The target is a bacterial plasmid maintenance system killer protein, the toxin half of a toxin–antitoxin pair.

Target sequence: MTIRGFAREEVRRFFEAGAVPRRAGWASAAGVVARKLDLLDYAHALADLRSPPGNRLERMKGNLRGMHSIRVNDQWRVVFRWTEAGPVEVDVVDYH

Our first baseline is this 63-residue minibinder: MTPFEFLRVFLEVMEKHGVEVIKSKKGYAFYDKEDGVYSLFSWEEGRFIEFDSKEALLEEIRQ

The predicted pose of the binder on its target:
């Protein structure tokens, strides 16, 4: 299921055009972010993202209720809402 | 997806991004110091197995 929407325009531009956001805290991990976004874009079902286990697929709580995340590194995660049409509200967030 | 179908996607993504993949008798090994993840898609297990270090991964596939 392809990514259907992004919560943050800078992430969309990065995914679609490769432009690393100049002030993004995750810029040094941009290579990993790109790989994780590609995996998200290819996933057919939420359960696919449990593999490899290093993704640390997690259901979010609080103000991100209803969303999930996969690990970029110890500081950053890709967050998204999984829908039947594909992932939406895709963003990269500080999660340490 | 089946585990094998996911492996094909995963290999494609890793190749696209220049991540080193080691083809071994036990399966495909993936390691990337930037990600800090060391894993083997094991033919015997039919799934990814994670390792704590590059050394542990290399020891597993050396056999």

The target's site runs along a helix bearing Val32, Arg35, Asp38, Leu39 and Tyr42, continues through His44, Asp48 and the stretch from Ser51 to Arg56, and takes in Arg71 on a strand. All structures and binding effects here are computed predictions, not laboratory measurements. Substitutions are always in the binder, and the baseline changes only when a variant beats it.

## Variant 1: E34Y/E50Y

Problem: Binder Glu34 rests against target Val32, and binder Glu50 forms a salt bridge with target Arg56. Would E34Y/E50Y help or hurt the interaction?

Solution: Hurt, by prediction. Tyr34 finds no stable partner, while Tyr50 lies against target Pro52 and Pro53. Binder Phe6 and Phe48 lose touch with Pro52, so disturbed packing may add to the cost of the missing salt bridge.

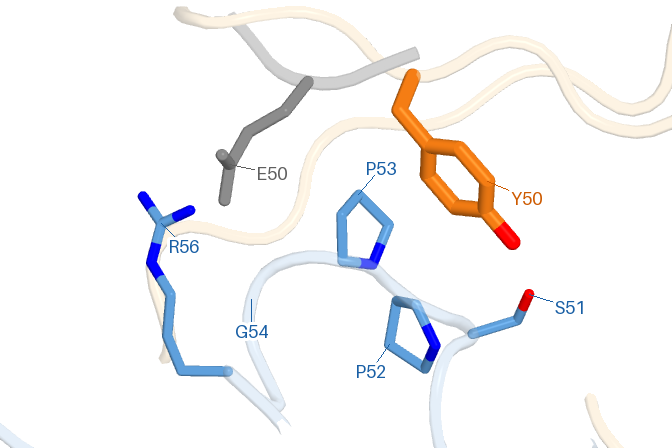
E50Y near target Pro52, Pro53 and Arg56, with the old side chain gray, the new one orange and target residues blue. Throughout, dashed lines are the polar contacts of just the one model drawn; only those that persist from model to model count as bonds in the text.

## Variant 2: F6T/M14Y/V37Q

Problem: Binder Phe6 contacts target Ser51 and Pro52, Met14 meets target Arg35, and Val37 grazes target Arg71. Would you keep F6T/M14Y/V37Q or drop it?

Solution: Drop it; predicted binding suffers. Thr6 only brushes Ser51, Tyr14 stays against Arg35, and Gln37 hydrogen-bonds to target Lys36. Binder Glu50 also trades its salt bridge for other contacts. The gains apparently fail to cover the losses.

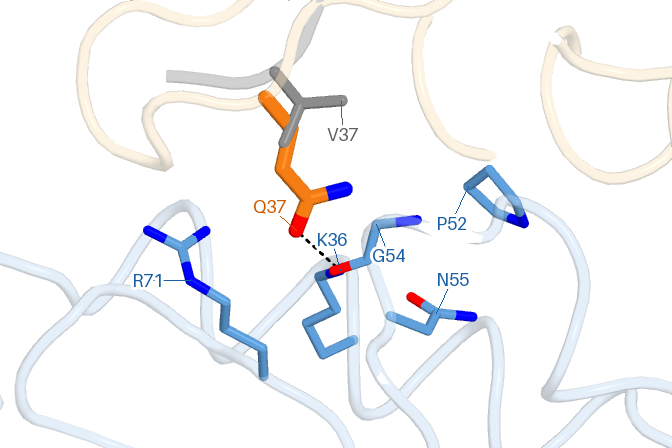
V37Q beside target Lys36, Gly54 and Arg71.

## Variant 3: M1N/V13W

Problem: Binder Met1 touches target Ala43, His44 and Asp48. Val13, on the binder's first helix, nestles among target Arg35, Asp38, Leu39 and Tyr42. Would swapping the baseline for M1N/V13W improve our hit?

Solution: No, a large predicted setback. The binder can no longer be placed reliably. Tryptophan probably overfills valine's niche, though losing Met1 may contribute.

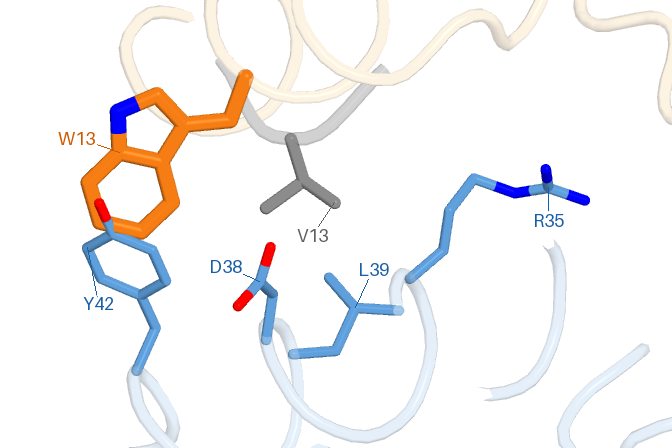
V13W overlaid on the baseline pose, among target Arg35, Asp38, Leu39 and Tyr42.

## Variant 4: F10M

Problem: Phe10, on the same binder helix, presses against target Leu39 and Pro52. Would you expect F10M to help the binder engage?

Solution: No, it is expected to hinder engagement. Methionine reaches both residues, but a flexible chain probably covers this hydrophobic patch less well than a flat, rigid ring.

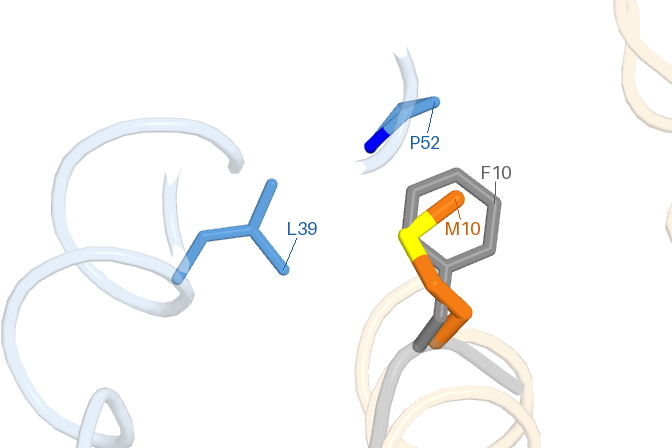
F10M against target Leu39 and Pro52.

## Variant 5: M1G/F10Y/E50I

Problem: Binder Met1 lies along target Ala43, His44 and Asp48, Phe10 covers target Leu39 and Pro52, and Glu50 pairs with target Arg56. Would M1G/F10Y/E50I help or hurt?

Solution: Hurt, the prediction says. Tyr10 keeps both partners, but Gly1 hardly reaches Asp48, and Ile50 exchanges the charge pair for contact with target Pro53. Binder Asp35 also loses its salt bridge to target Arg35. These losses are plausible causes, though none is isolated.

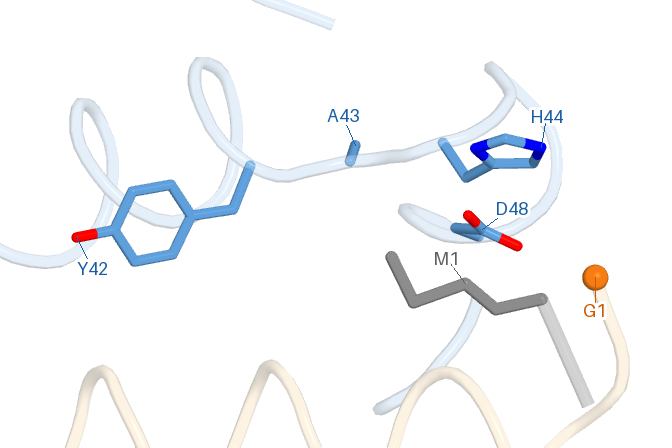
M1G near target Ala43, His44 and Asp48.

## Variant 6: D35F

Problem: Asp35, in a binder loop, touches target Val32, forms salt bridges with target Arg35 and Arg71, and makes a backbone hydrogen bond to the latter. Would you keep D35F or drop it?

Solution: Drop it; predicted binding suffers badly. Phe35 contacts target Val32, Arg35 and Lys36, but the polar links are gone. The bulky ring may keep the loop from settling against Arg71.

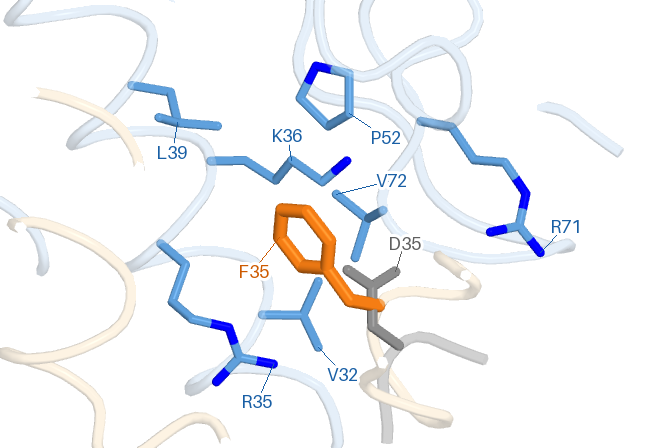
D35F among target Val32, Arg35, Lys36 and Arg71.

## Variant 7: M1L/F48H

Problem: Besides its packing, binder Met1 makes a backbone hydrogen bond to target Asp48. Phe48, on the binder's fourth strand, leans on target Pro52. Would moving to M1L/F48H improve our hit?

Solution: No, a major computed setback. Leu1 touches target His44 and Asp48 without the hydrogen bond, and His48 meets target Ser51 and Pro52. Binder Phe6 slips off that proline. Both the missing bond and poorer hydrophobic cover could matter.

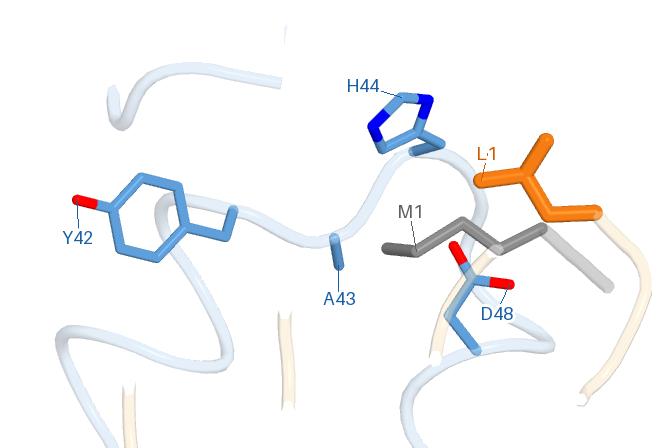
M1L beside target Ala43, His44 and Asp48.

## Variant 8: F10R/H17Q

Problem: Binder Phe10 sits on target Leu39 and Pro52, while binder His17 touches target Ala34 and Arg35 and hydrogen-bonds to Asp38. Would you expect F10R/H17Q to help engagement?

Solution: No, it is predicted to hinder it severely. No trustworthy bound arrangement emerges. Burying arginine's charge on a hydrophobic patch is a likely cost, although the His17 substitution may share the blame.

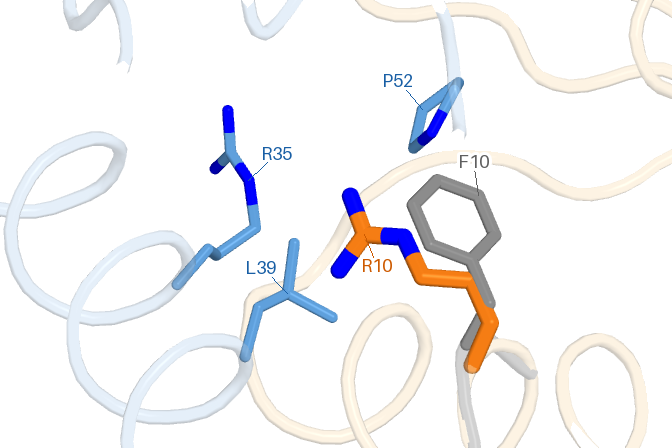
F10R overlaid on the baseline pose, near target Arg35, Leu39 and Pro52.

## Variant 9: V9Y

Problem: Val9, on the binder's first helix, contacts target Tyr42. Would V9Y help or hurt the interaction?

Solution: Hurt, as modelled. Tyr9 still meets Tyr42, but binder Phe6 leaves target Pro52 and binder Asp35 leaves target Val32. The larger side chain may nudge the whole binder out of position.

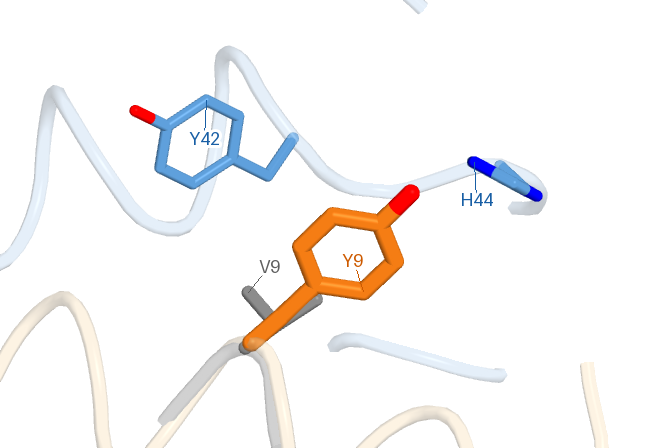
V9Y near target Tyr42 and His44.

## Variant 10: M14D/D32Q/D35L

Problem: Target Arg35 lies against binder Met14 and forms salt bridges with binder Asp32 and Asp35. Would you keep M14D/D32Q/D35L or drop it?

Solution: Drop it; predicted binding falls sharply. The complex is too uncertain to read contacts from. Changing Arg35's nonpolar neighbor and its charge partners together probably dismantles its cradle.

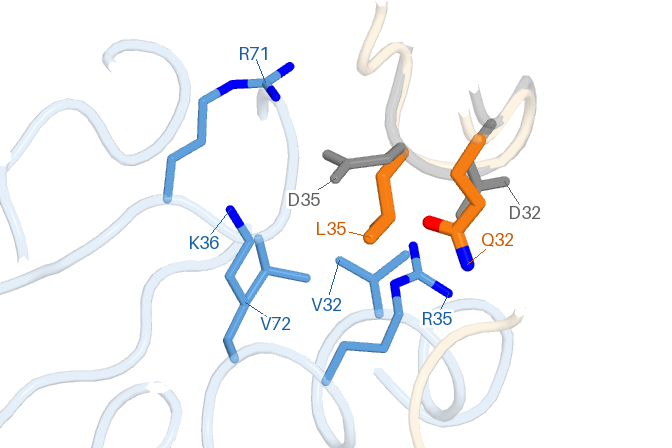
D35L and D32Q overlaid on the baseline pose, near target Val32, Arg35 and Arg71.

## Variant 11: E12F

Problem: Glu12, on the binder's first helix, hydrogen-bonds to target Tyr42. Would swapping the baseline for E12F improve our hit?

Solution: Yes, a predicted improvement, and E12F joins the baseline. Phe12 packs against Tyr42. Burying part of that ring is probably worth more than a hydrogen bond that water can also supply.

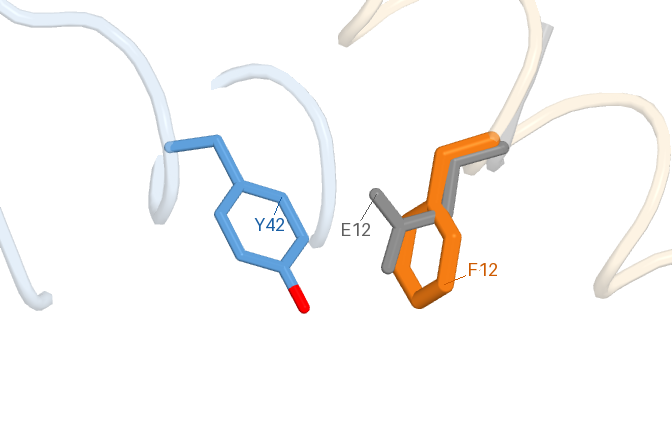
E12F beside target Tyr42.

## Variant 12: F6L/F10Y/F12I

Problem: Binder Phe6 now contacts target Asp48, Ser51 and Pro52, Phe10 covers target Leu39 and Pro52, and Phe12 meets target Tyr42. Would you expect F6L/F10Y/F12I to help engagement?

Solution: Yes, it is predicted to help, and all three substitutions carry forward. Leu6 retains only Asp48, Tyr10 keeps both partners, and Ile12 merely skims Tyr42. These sparser contacts don't explain the gain, and no single substitution can claim it.

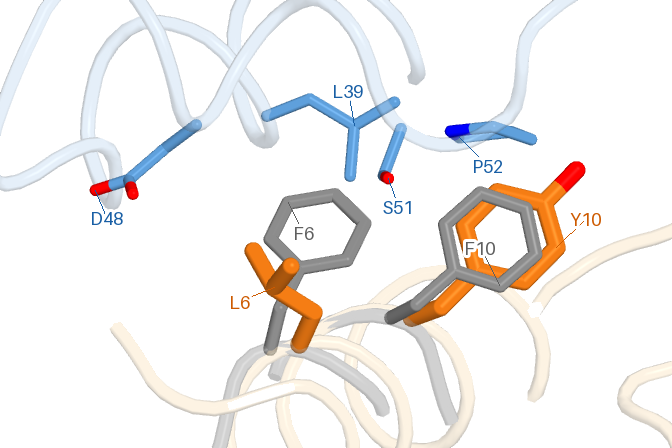
F6L and F10Y near target Leu39, Asp48, Ser51 and Pro52.

## Variant 13: M1R

Problem: Binder Met1 rests on target His44 and Asp48, with its backbone hydrogen bond to Asp48 intact. Would M1R help or hurt?

Solution: Neither, really, by prediction, so Met1 stays. Arg1 preserves those contacts and adds hydrogen bonds to target His44 and the backbone of Tyr42. At a mobile chain end, they may only repay the cost of ordering a long side chain.

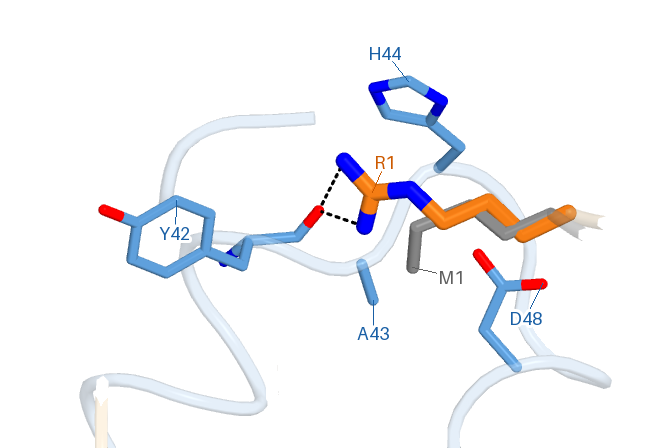
M1R beside target Tyr42, His44 and Asp48.

## Variant 14: M14D/E50N

Problem: Binder Met14 lies against target Arg35. Binder Glu50 touches target Pro53, hydrogen-bonds to the Gly54 backbone and pairs with Arg56. Would you keep M14D/E50N or drop it?

Solution: Drop it; computed binding suffers greatly, leaving no dependable pose. Aspartate is short and poorly suited to helices, and asparagine cannot form a salt bridge, so both substitutions may contribute.

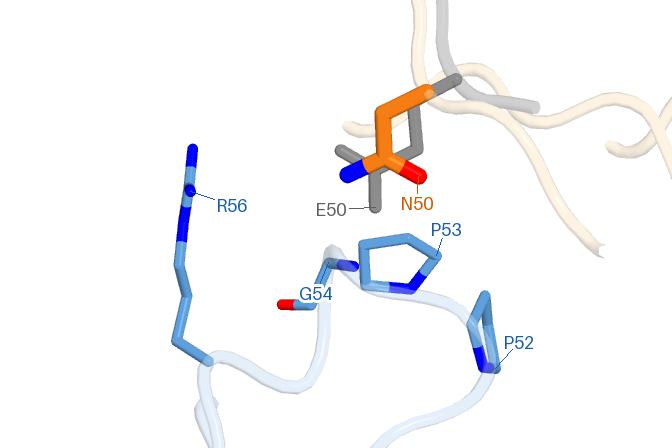
E50N near target Pro53, Gly54 and Arg56.

## Variant 15: M14Q/E50V

Problem: Binder Met14 and Glu50 still engage target Arg35 and Arg56, respectively. Would switching to M14Q/E50V improve our hit?

Solution: No, a predicted setback. Gln14 scarcely reaches Arg35, and Val50 keeps only target Pro53. A looser hold on both arginines is the likely reason.

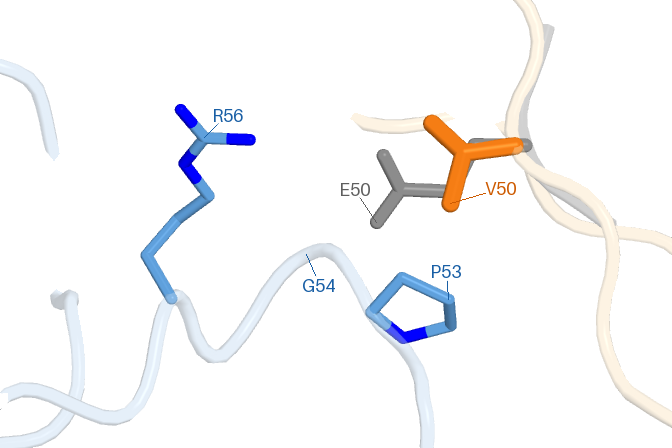
E50V beside target Pro53, Gly54 and Arg56.

## Variant 16: I12F/D35A

Problem: Binder Ile12 grazes target Tyr42. Binder Asp35 touches target Val32 and now forms salt bridges with target Lys36 and Arg71. Would you expect I12F/D35A to help engagement?

Solution: Yes, it is expected to help, and both substitutions enter the baseline. Phe12 restores packing against Tyr42. Ala35 gives up the salt bridges but keeps Val32 and makes a backbone hydrogen bond to Arg71. Small size may matter more than charge here, though the ring could account for the gain.

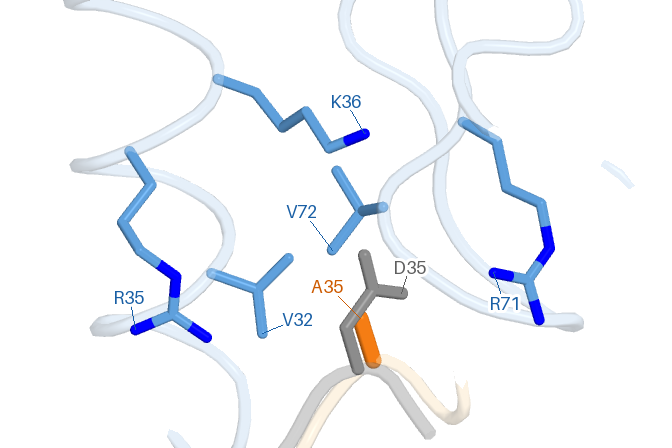
D35A among target Val32, Arg35, Lys36 and Arg71.

## Variant 17: Y31I

Problem: Tyr31, on the binder's second strand, has no lasting contact with the target. Would Y31I help or hurt?

Solution: Help, the prediction says, so Ile31 carries forward. It makes no consistent target contact either, leaving the gain unexplained by the interface. Isoleucine favors strands and might steady the binder's fold.

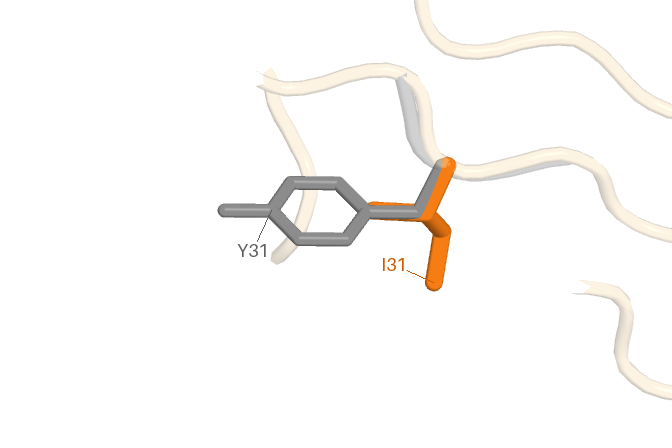
Y31I, with no target residue close enough to draw.

## Variant 18: S53T

Problem: Ser53, in a binder loop, has no regular partner on the target. Would you keep S53T or drop it?

Solution: Either way; predicted binding hardly shifts, and the baseline keeps Ser53. Thr53 also lacks a target partner, although binder Glu50 gains packing against target Gly54. A conservative change off the interface probably has little to act on.

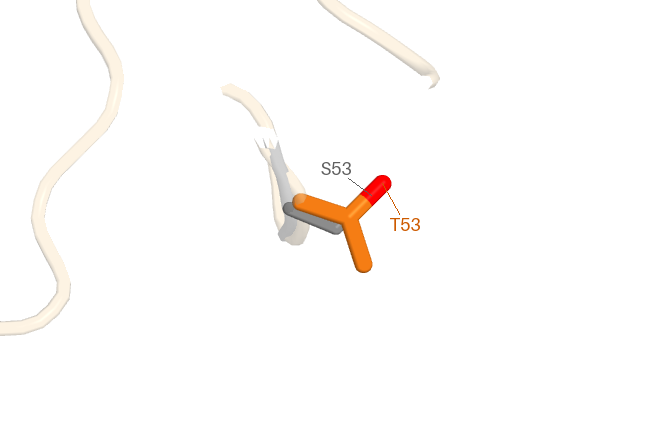
S53T, with no target residue near enough to show.

## What the target wants

The best design is variant 17, which carries F6L/F10Y/E12F/Y31I/D35A and is predicted to bind far better than the start.

Final sequence: MTPFELLRVYLFVMEKHGVEVIKSKKGYAFIDKEAGVYSLFSWEEGRFIEFDSKEALLEEIRQ

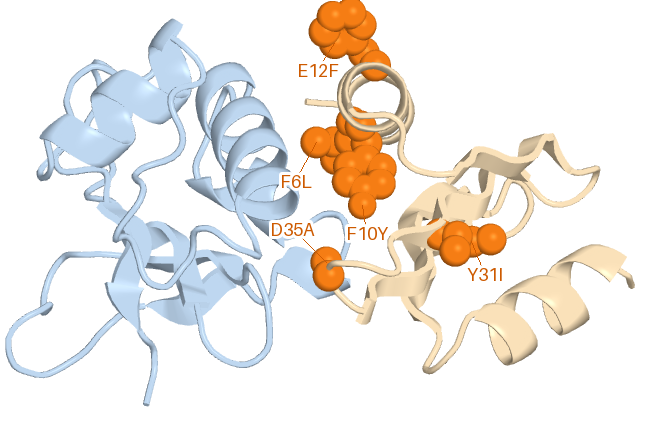
The final complex, with the target pale blue, the binder pale orange and side chains that differ from the start as orange spheres.

The predictions favor a binder helix with a closely fitted hydrophobic face. That means compact valines at 9 and 13, an aromatic ring at 10 over target Leu39 and Pro52, and phenylalanine at 12 against target Tyr42. Leucine is accepted at 6, and away from the interface isoleucine is preferred to tyrosine at 31.

Around that face, the favored designs give the target's charges partners. Binder Met14, Asp32 and Glu34 surround target Arg35, binder Lys16 and His17 meet target Asp38, and binder Glu50 pairs with target Arg56. They also keep binder Phe48 on target Pro52, a small residue at 35 near target Arg71, and a long side chain at 1 with its backbone bonded to target Asp48. Several of these positions change only in combination, and Lys16 never does, so their individual importance is less certain.

The predictions argue against bulky rings at binder positions 9 and 35, and against losing the ring at 10. Less directly, they also disfavor bulk at 13, polar replacements for Met14 and removing the acid at 50.